Biochemist: The target is a bacterial carbonic anhydrase: MQCACCAPVAAAAASLPSSLRAAPSKKTDLTAEQALQVLRDGNKAFVENRPKKVISDGKRRLELALGQTPFVILVSCSDSRVPPELLFGRGLGEMFIVRNAGNTVDTTALGSIEYAVSQLGVPLVVVMGHESCGAVAAAVSVVEQNAFFPGAIGAMIEPIVPAVLTAKSKGGEDLLAASVKANVKRTVDRLRGASEPALLEPLRGGSCRVVGAYYTLKDGKVDFFDV

The starting binder is a nanobody of 123 residues: EVQLVESGGGLVKPGGSLRLSCAASGFTSSIKFMAWFRQAPGKEREFVSAIEISGITPYARSVKGRFTISRDNAKNSLYLQMNSLRAEDTAVYYCAASTRGKFLLSRKDFDYWGQGTLVTVSS

Modelled complex:
Amino acid sequence: MQCACCAPVAAAAASLPSSLRAAPSKKTDLTAEQALQVLRDGNKAFVENRPKKVISDGKRRLELALGQTPFVILVSCSDSRVPPELLFGRGLGEMFIVRNAGNTVDTTALGSIEYAVSQLGVPLVVVMGHESCGAVAAAVSVVEQNAFFPGAIGAMIEPIVPAVLTAKSKGGEDLLAASVKANVKRTVDRLRGASEPALLEPLRGGSCRVVGAYYTLKDGKVDFFDV
Amino acid sequence: EVQLVESGGGLVKPGGSLRLSCAASGFTSSIKFMAWFRQAPGKEREFVSAIEISGITPYARSVKGRFTISRDNAKNSLYLQMNSLRAEDTAVYYCAASTRGKFLLSRKDFDYWGQGTLVTVSS
């Protein structure tokens, strides 16, 4: 059936009056700065224990069956303590989400980011790490203890190791927290340096921004430390 | 408190095998990780392998593919199967337990320790 991500009928629709064409694709009207402010306000409400009521009723579901217009793609950890919609007070259709242990960007994650930016028109990419991340802690033990994790878990952790090395070279007291932030920063820098037109053109043109964030479990606060 | 008692050490020829055991007693319900460390003469105590309660099992690269850690929750016992033993595996082997939930596998991250069992691999 029809969805906004699959509406490639523009060429066929050009031969008809606009009132008779397939439903036009939509994208959010928010700028990157406005999208970021929506996230900051939502997280403030979460921290203050005043989360906004979200609309998830049947009417909203019918609207979304016609297509989606998210205002952000978020790369965050799969950690069960880090549920993005709850942290930012968002409902159905508002966020495009990639989650994995350690909030890393492999080929599949990169494809989702490119799709959200180029096809869905999201103005904001957020990479968010979090306090006490287990995957980053495992990467720290690879560096500090020469640990080897068997199977796919080891492969998942290895891309984090360079960030741990960078964090270690700076010599702070809390290597885990520094490594979480370095992992976010490394990922943000790689996305900002993308050569693929799907990301390069929106980033150069200013229609999309990539930012980095850190979620503190204890107080619920998201710090956008790399904007 | 948690008490840990190792057993199974001994003398073995290069290429041989040995199985270490560690019996845990006391307030074992708070344990998040159990691990094996070892200390060779003149060296610092080093990480060998750990097992988290969920079954994730990191190993030191020096023992990868040769050693296998396992746990019997019903018996509160930790095991280390050591195959293809080499002279450099000669050390006192220690059982350790941690009540903290992070994969920070430094000696400092473990709260409880056994007295050790000697493994000698004769050249």

Where do they meet?

Structural biologist: At a patch of target helix, including Ala137, Ala138, Val140, Ser141, Gln145 and Ile153, and the loop from Asn146 to Pro150. The nanobody's CDR3 lies mainly against the helical part, while CDR2 and several framework residues engage the loop. Numbering runs sequentially along each chain, without an antibody scheme. All structures and binding outcomes here are computed, with no experiment behind them.

Biochemist: What happens with alanine in place of both Pro58 in CDR2 and Ser106 in CDR3?

Structural biologist: The pair is predicted to improve binding and becomes the current lead. Ala58 rests against target Phe149 as proline does, and position 106 still only grazes target Gln145. Binder Tyr59 gains contact with target Pro150. Removing proline's backbone constraint may let CDR2 settle differently, but neither substitution can be credited separately.

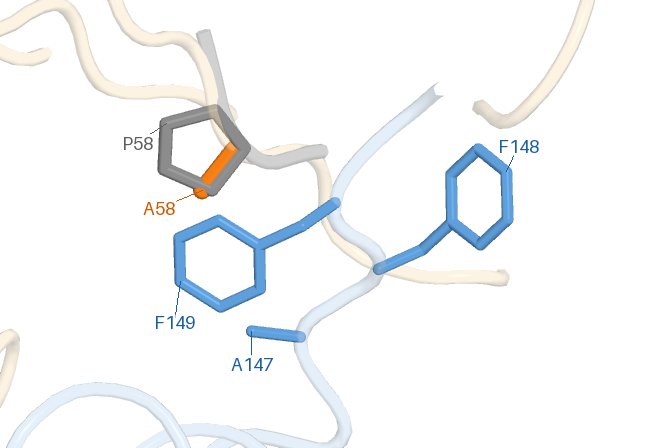
Alanine (orange) in place of Pro58 (gray), with target Ala147, Phe148 and Phe149 in blue. These views use one predicted model apiece and draw its polar contacts as dashes; only those that persist from model to model count as bonds in the text.

Biochemist: And tryptophan in place of Ile56 in CDR2, with serine in place of Leu105 in CDR3?

Structural biologist: That is computed to be strongly unfavorable. In the current lead, Ile56 meets target Ile153, while Leu105 lies against target Ser141 and Gln145, with a backbone hydrogen bond to Ser141. The new design has no reliable placement, so its contacts are unknown. Tryptophan may crowd one spot while serine leaves another underfilled.

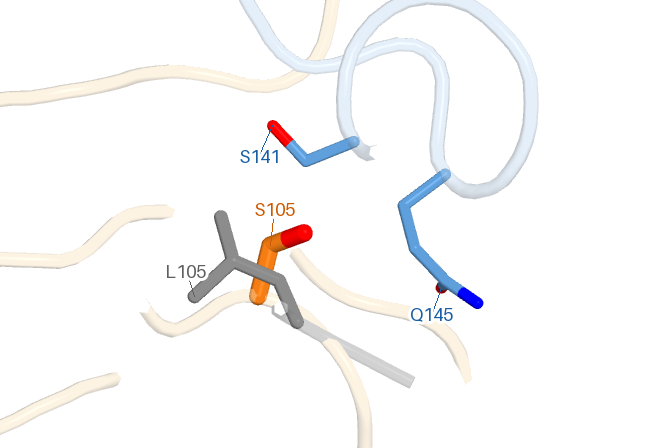
Serine in place of Leu105, with target Ser141 and Gln145.

Biochemist: What about leucine in place of Lys102 in CDR3?

Structural biologist: Binding is predicted to improve, so leucine joins the two alanines in the current lead. Lysine touches target Leu176, whereas leucine sits against target Ser132 and Ala137. A branched, uncharged side chain plausibly covers these small residues well, without the cost of drawing a charge away from water.

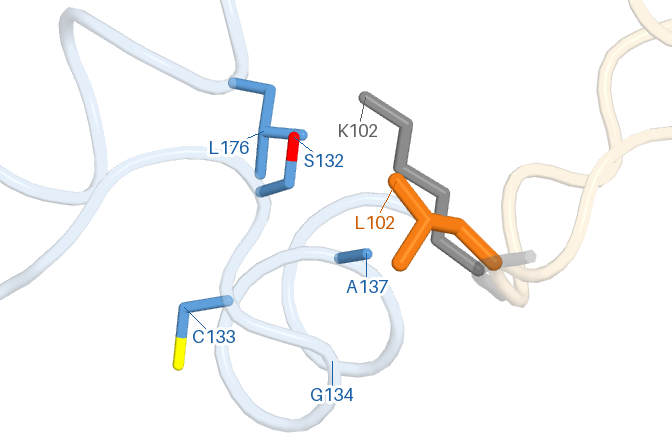
Leucine in place of Lys102, with target Ser132, Ala137 and Leu176 among the residues shown.

Biochemist: Staying in CDR3, how does glutamate in place of Arg107 fare?

Structural biologist: Predicted binding is essentially unchanged, and arginine stays. Neither residue keeps a contact with the target, which probably explains why even a charge reversal matters so little.

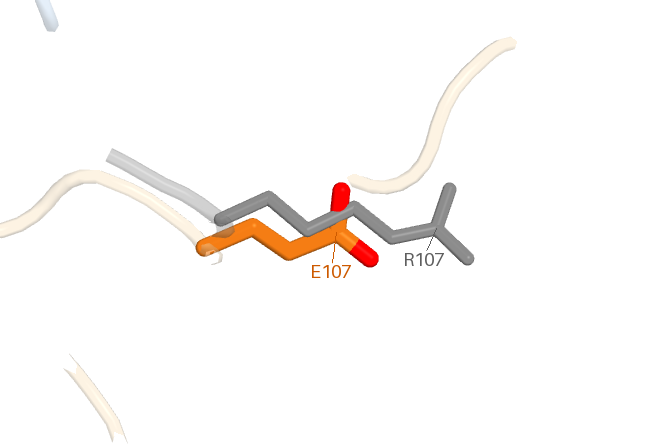
Glutamate in place of Arg107, with no target residue near enough to show.

Biochemist: And histidine in place of Leu105?

Structural biologist: This substitution alone is predicted to impair binding severely. Histidine keeps the contact with target Ser141 but trades Gln145 for Phe149. Its flat, more polar ring may fit poorly in a space that suits leucine's aliphatic branches. Reaching an aromatic neighbor apparently does not compensate, and leucine stays.

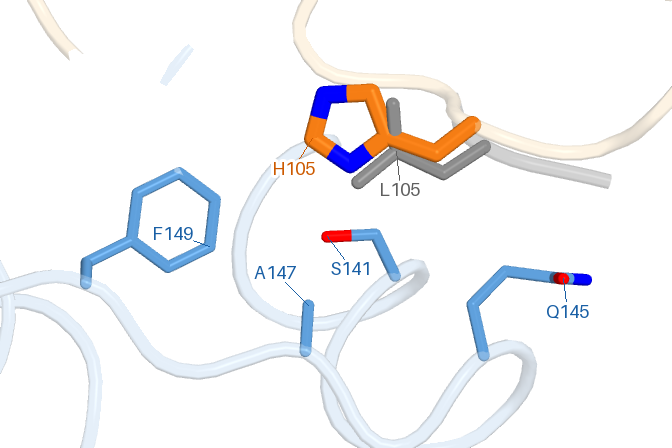
Histidine in place of Leu105, with target Ser141, Gln145, Ala147 and Phe149.

Biochemist: Suppose we have proline in place of Ala58, tyrosine in place of Leu102 and proline in place of Leu104?

Structural biologist: The combination is computed to be highly unfavorable. In the current lead, Ala58 meets target Phe149, Leu102 covers Ser132 and Ala137, and Leu104 covers Ala137 and Val140. No dependable complex emerges for the replacements. Pro58 is compatible with the starting interface, so I suspect CDR3: proline could distort the loop, and tyrosine could be too bulky. This design cannot separate those possibilities.

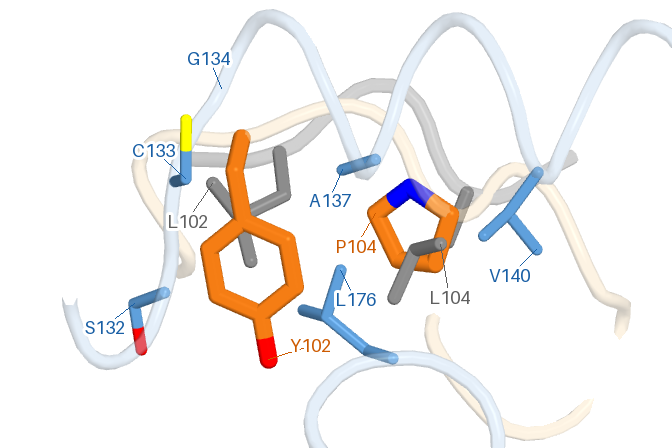
Tyrosine in place of Leu102 and proline in place of Leu104, with target residues including Ser132, Ala137 and Val140.

Biochemist: What of serine in place of Thr57, leucine in place of Phe103 and threonine in place of Leu105?

Structural biologist: Together they are predicted to impair binding greatly, and the nanobody's position becomes uncertain. In the current lead, Thr57 in CDR2 only skims target Phe148, Phe149 and Pro150. CDR3 is more closely engaged, with Phe103 against target Ala138 and Phe149, and Leu105 against Ser141 and Gln145. All three replacements are smaller, so lost nonpolar surface is a plausible cause.

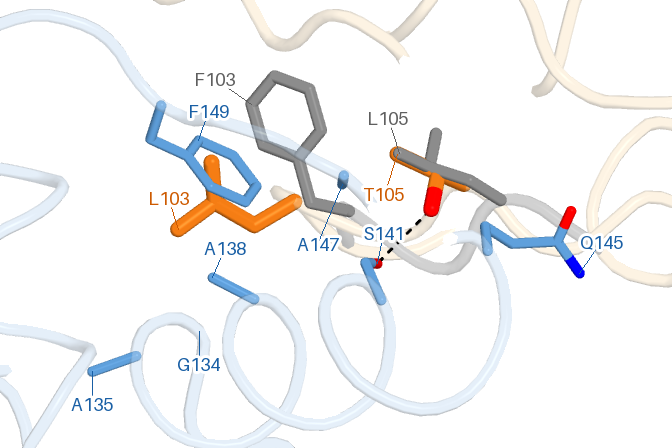
Leucine in place of Phe103 and threonine in place of Leu105, with target residues including Ala138, Ser141, Gln145 and Phe149.

Biochemist: And leucine in place of Phe103 together with alanine in place of Leu104?

Structural biologist: That pairing is computed to be very unfavorable. Leu103 still reaches target Phe149 but loses Ala138. Ala104 gives up target Ala137 and Val140 and merely brushes Ser141. Both remain hydrophobic, which suggests that side chains here also need enough size to reach the helix. How the penalty divides between them is unknown.

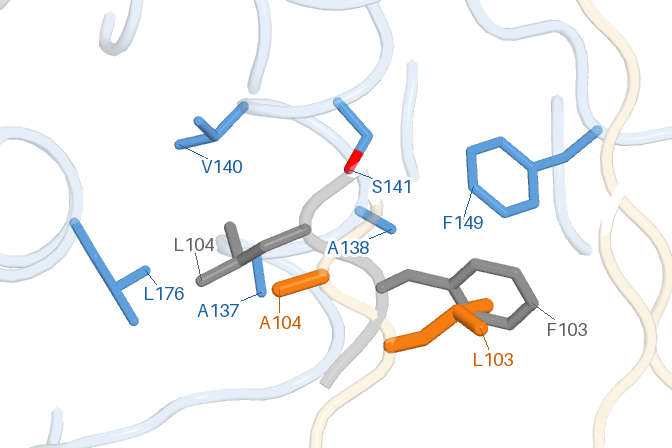
Leucine in place of Phe103 and alanine in place of Leu104, with target residues including Ala137, Ala138, Val140 and Phe149.

Biochemist: How about phenylalanine in place of Tyr59 in CDR2, plus glycine in place of Leu105?

Structural biologist: This design is predicted to impair binding sharply. Phe59 preserves tyrosine's backbone hydrogen bond to target Phe148 and its contact with Pro150. Gly105, however, scarcely reaches target Ser141 and Gln145, and binder Phe103 shifts from target Ala138 to Ser141. Glycine is the likelier cause, since it removes a side chain and can loosen the loop, though a role for the missing tyrosine hydroxyl is not excluded.

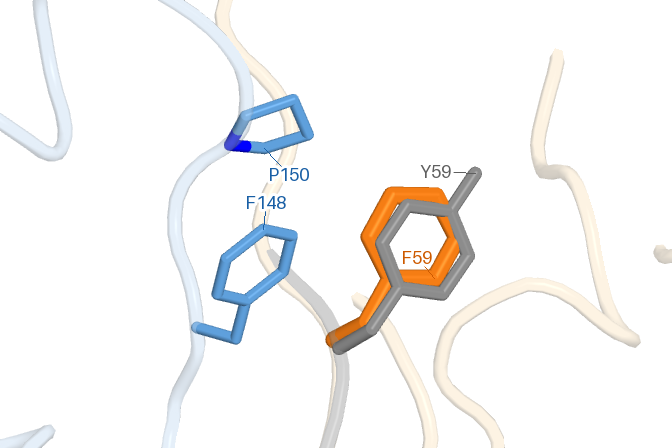
Phenylalanine in place of Tyr59, with target Phe148 and Pro150.

Biochemist: What comes of arginine in place of Thr99, serine in place of Arg100 and glycine in place of Ala106, all in CDR3?

Structural biologist: The computed effect is about neutral, so the current lead stands. Positions 99 and 100 make no lasting target contact before or after, and glycine grazes target Gln145 just as alanine does. These positions seem to flank the working part of the loop.

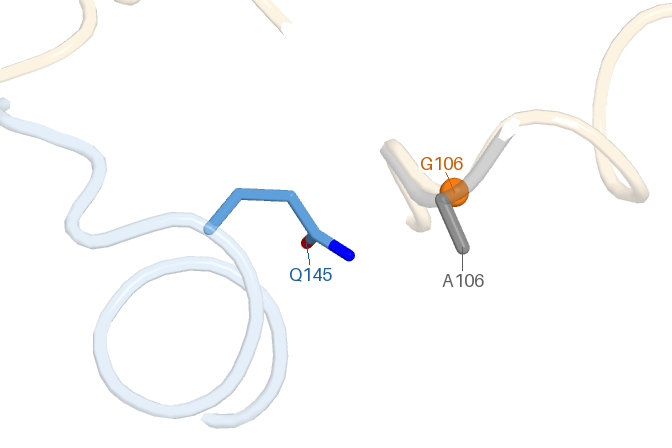
Glycine in place of Ala106, with target Gln145.

Biochemist: And glycine in place of Lys32 in CDR1, with arginine in place of Ile53 and glycine in place of Ser54 in CDR2?

Structural biologist: Binding is predicted to stay much the same, and none is carried forward. Neither the old nor the new residues engage the target consistently. Belonging to a CDR does not by itself put a residue in the interface.

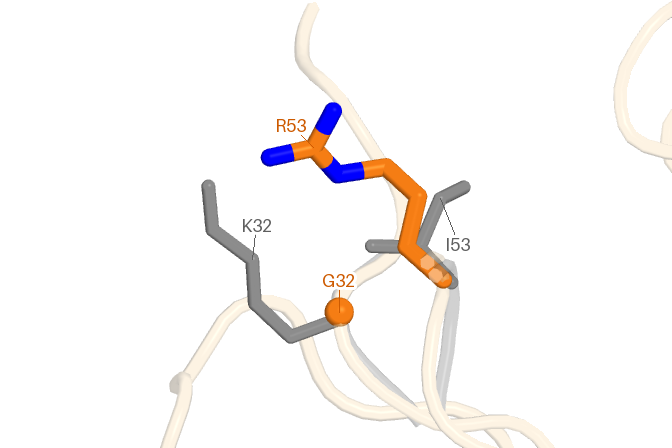
Glycine in place of Lys32 and arginine in place of Ile53, with no target residue close enough to appear.

Biochemist: What about leucine in place of Phe33, isoleucine in place of Thr57 and asparagine in place of Arg100?

Structural biologist: This set is computed to be favorable, and all three enter the current lead. Positions 33 in CDR1 and 100 in CDR3 still lack persistent target contacts, while Ile57 skims target Phe148, Phe149 and Pro150 as threonine does. The contacts do not explain the gain or single out a substitution.

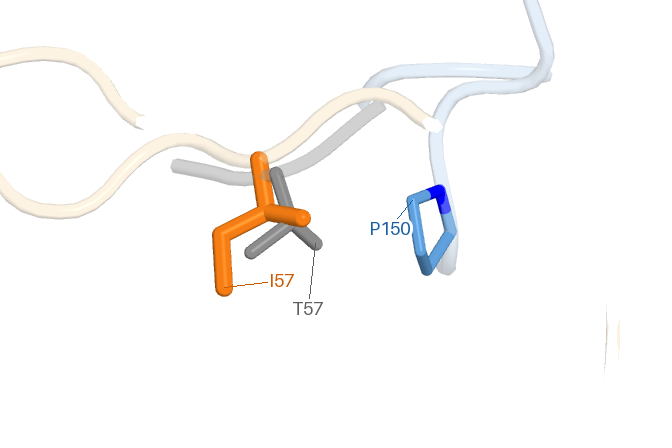
Isoleucine in place of Thr57, with target Pro150.

Biochemist: Then how does tyrosine in place of Ile57 fare?

Structural biologist: It is predicted to impair binding by a wide margin, so isoleucine stays. Tyrosine presses against target Pro150, where isoleucine only skims the loop, but contacts change elsewhere. Binder Ile56 loses target Ile153, and Leu102 leaves target Ser132 and Ala137 for Phe149. Binder Phe103 gains contact with target Gly134 and a backbone hydrogen bond to Ser141. I infer that the large ring shifts the nanobody, costing more than the new contacts return.

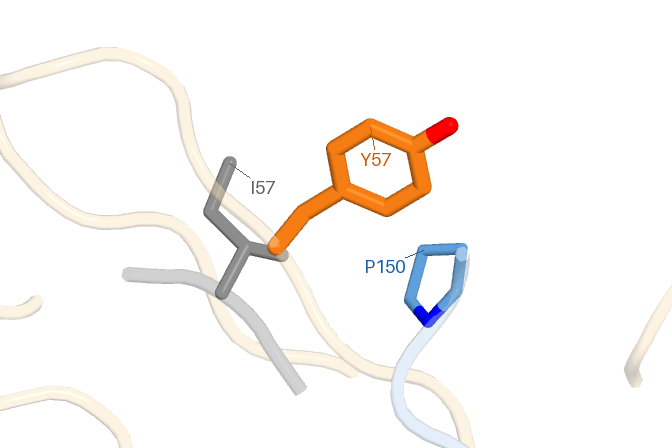
Tyrosine in place of Ile57, with target Pro150.

Biochemist: And valine in place of Ile56?

Structural biologist: Little change in binding is predicted, and the current lead keeps isoleucine. Both side chains meet target Ile153. Valine is similarly branched and only one carbon smaller, which appears sufficient for this hydrophobic contact.

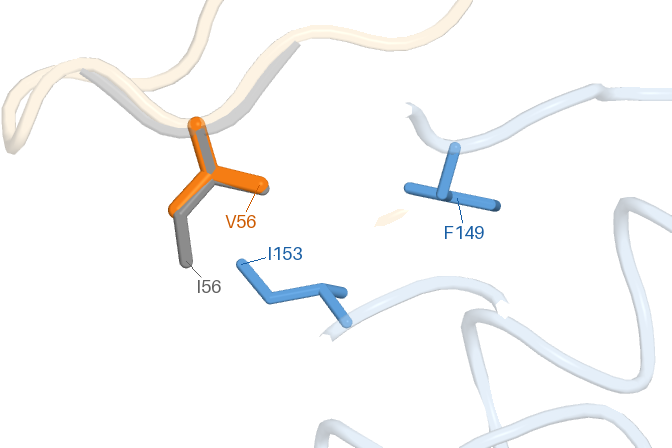
Valine in place of Ile56, with target Phe149 and Ile153.

Biochemist: Which design comes out best overall?

Structural biologist: The one carrying Leu33, Ile57, Ala58, Asn100, Leu102 and Ala106: EVQLVESGGGLVKPGGSLRLSCAASGFTSSIKLMAWFRQAPGKEREFVSAIEISGIIAYARSVKGRFTISRDNAKNSLYLQMNSLRAEDTAVYYCAASTNGLFLLARKDFDYWGQGTLVTVSS

It is predicted to bind far better than the starting nanobody, and its interface is modelled with confidence.

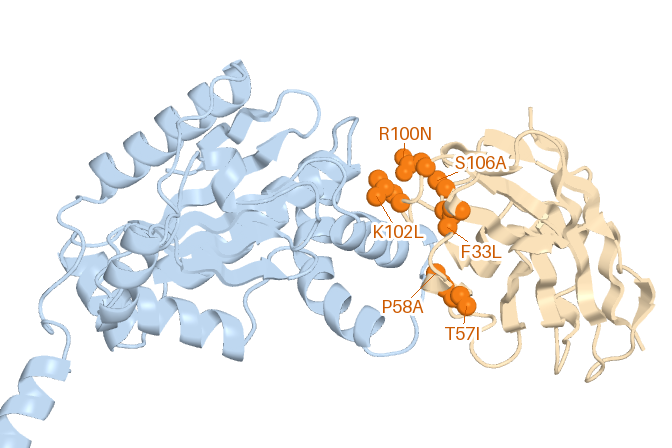
The whole final complex, with the target pale blue, the binder pale orange and side chains that differ from the start as orange spheres.

Biochemist: So what does this target want from a binder?

Structural biologist: The predictions favor a run of substantial hydrophobic side chains in CDR3: Leu102 against target Ser132 and Ala137, aromatic Phe103 against Ala138 and Phe149, Leu104 against Ala137 and Val140, and Leu105 against Ser141 and Gln145. The evidence is most direct for leucine at 102 and 105, where substitutions occur alone.

In CDR2, they favor isoleucine or valine at 56 against target Ile153, and accommodate isoleucine at 57 and alanine at 58. Binder Tyr59 and framework Arg61 form backbone hydrogen bonds with target Phe148 and Asn146 respectively. Framework Phe47 meets target Gln145, while Arg61 and Lys64 lie against Phe148, though side-chain preferences at those framework positions are untested.

The predictions argue against tyrosine at 57 or histidine at 105 and, less directly, against shrinking positions 103 to 105, proline at 104, or large rings at 56 and 102. They leave the most freedom at binder positions 32, 53, 54, 99, 100, 106 and 107, which touch the target lightly or not consistently at all.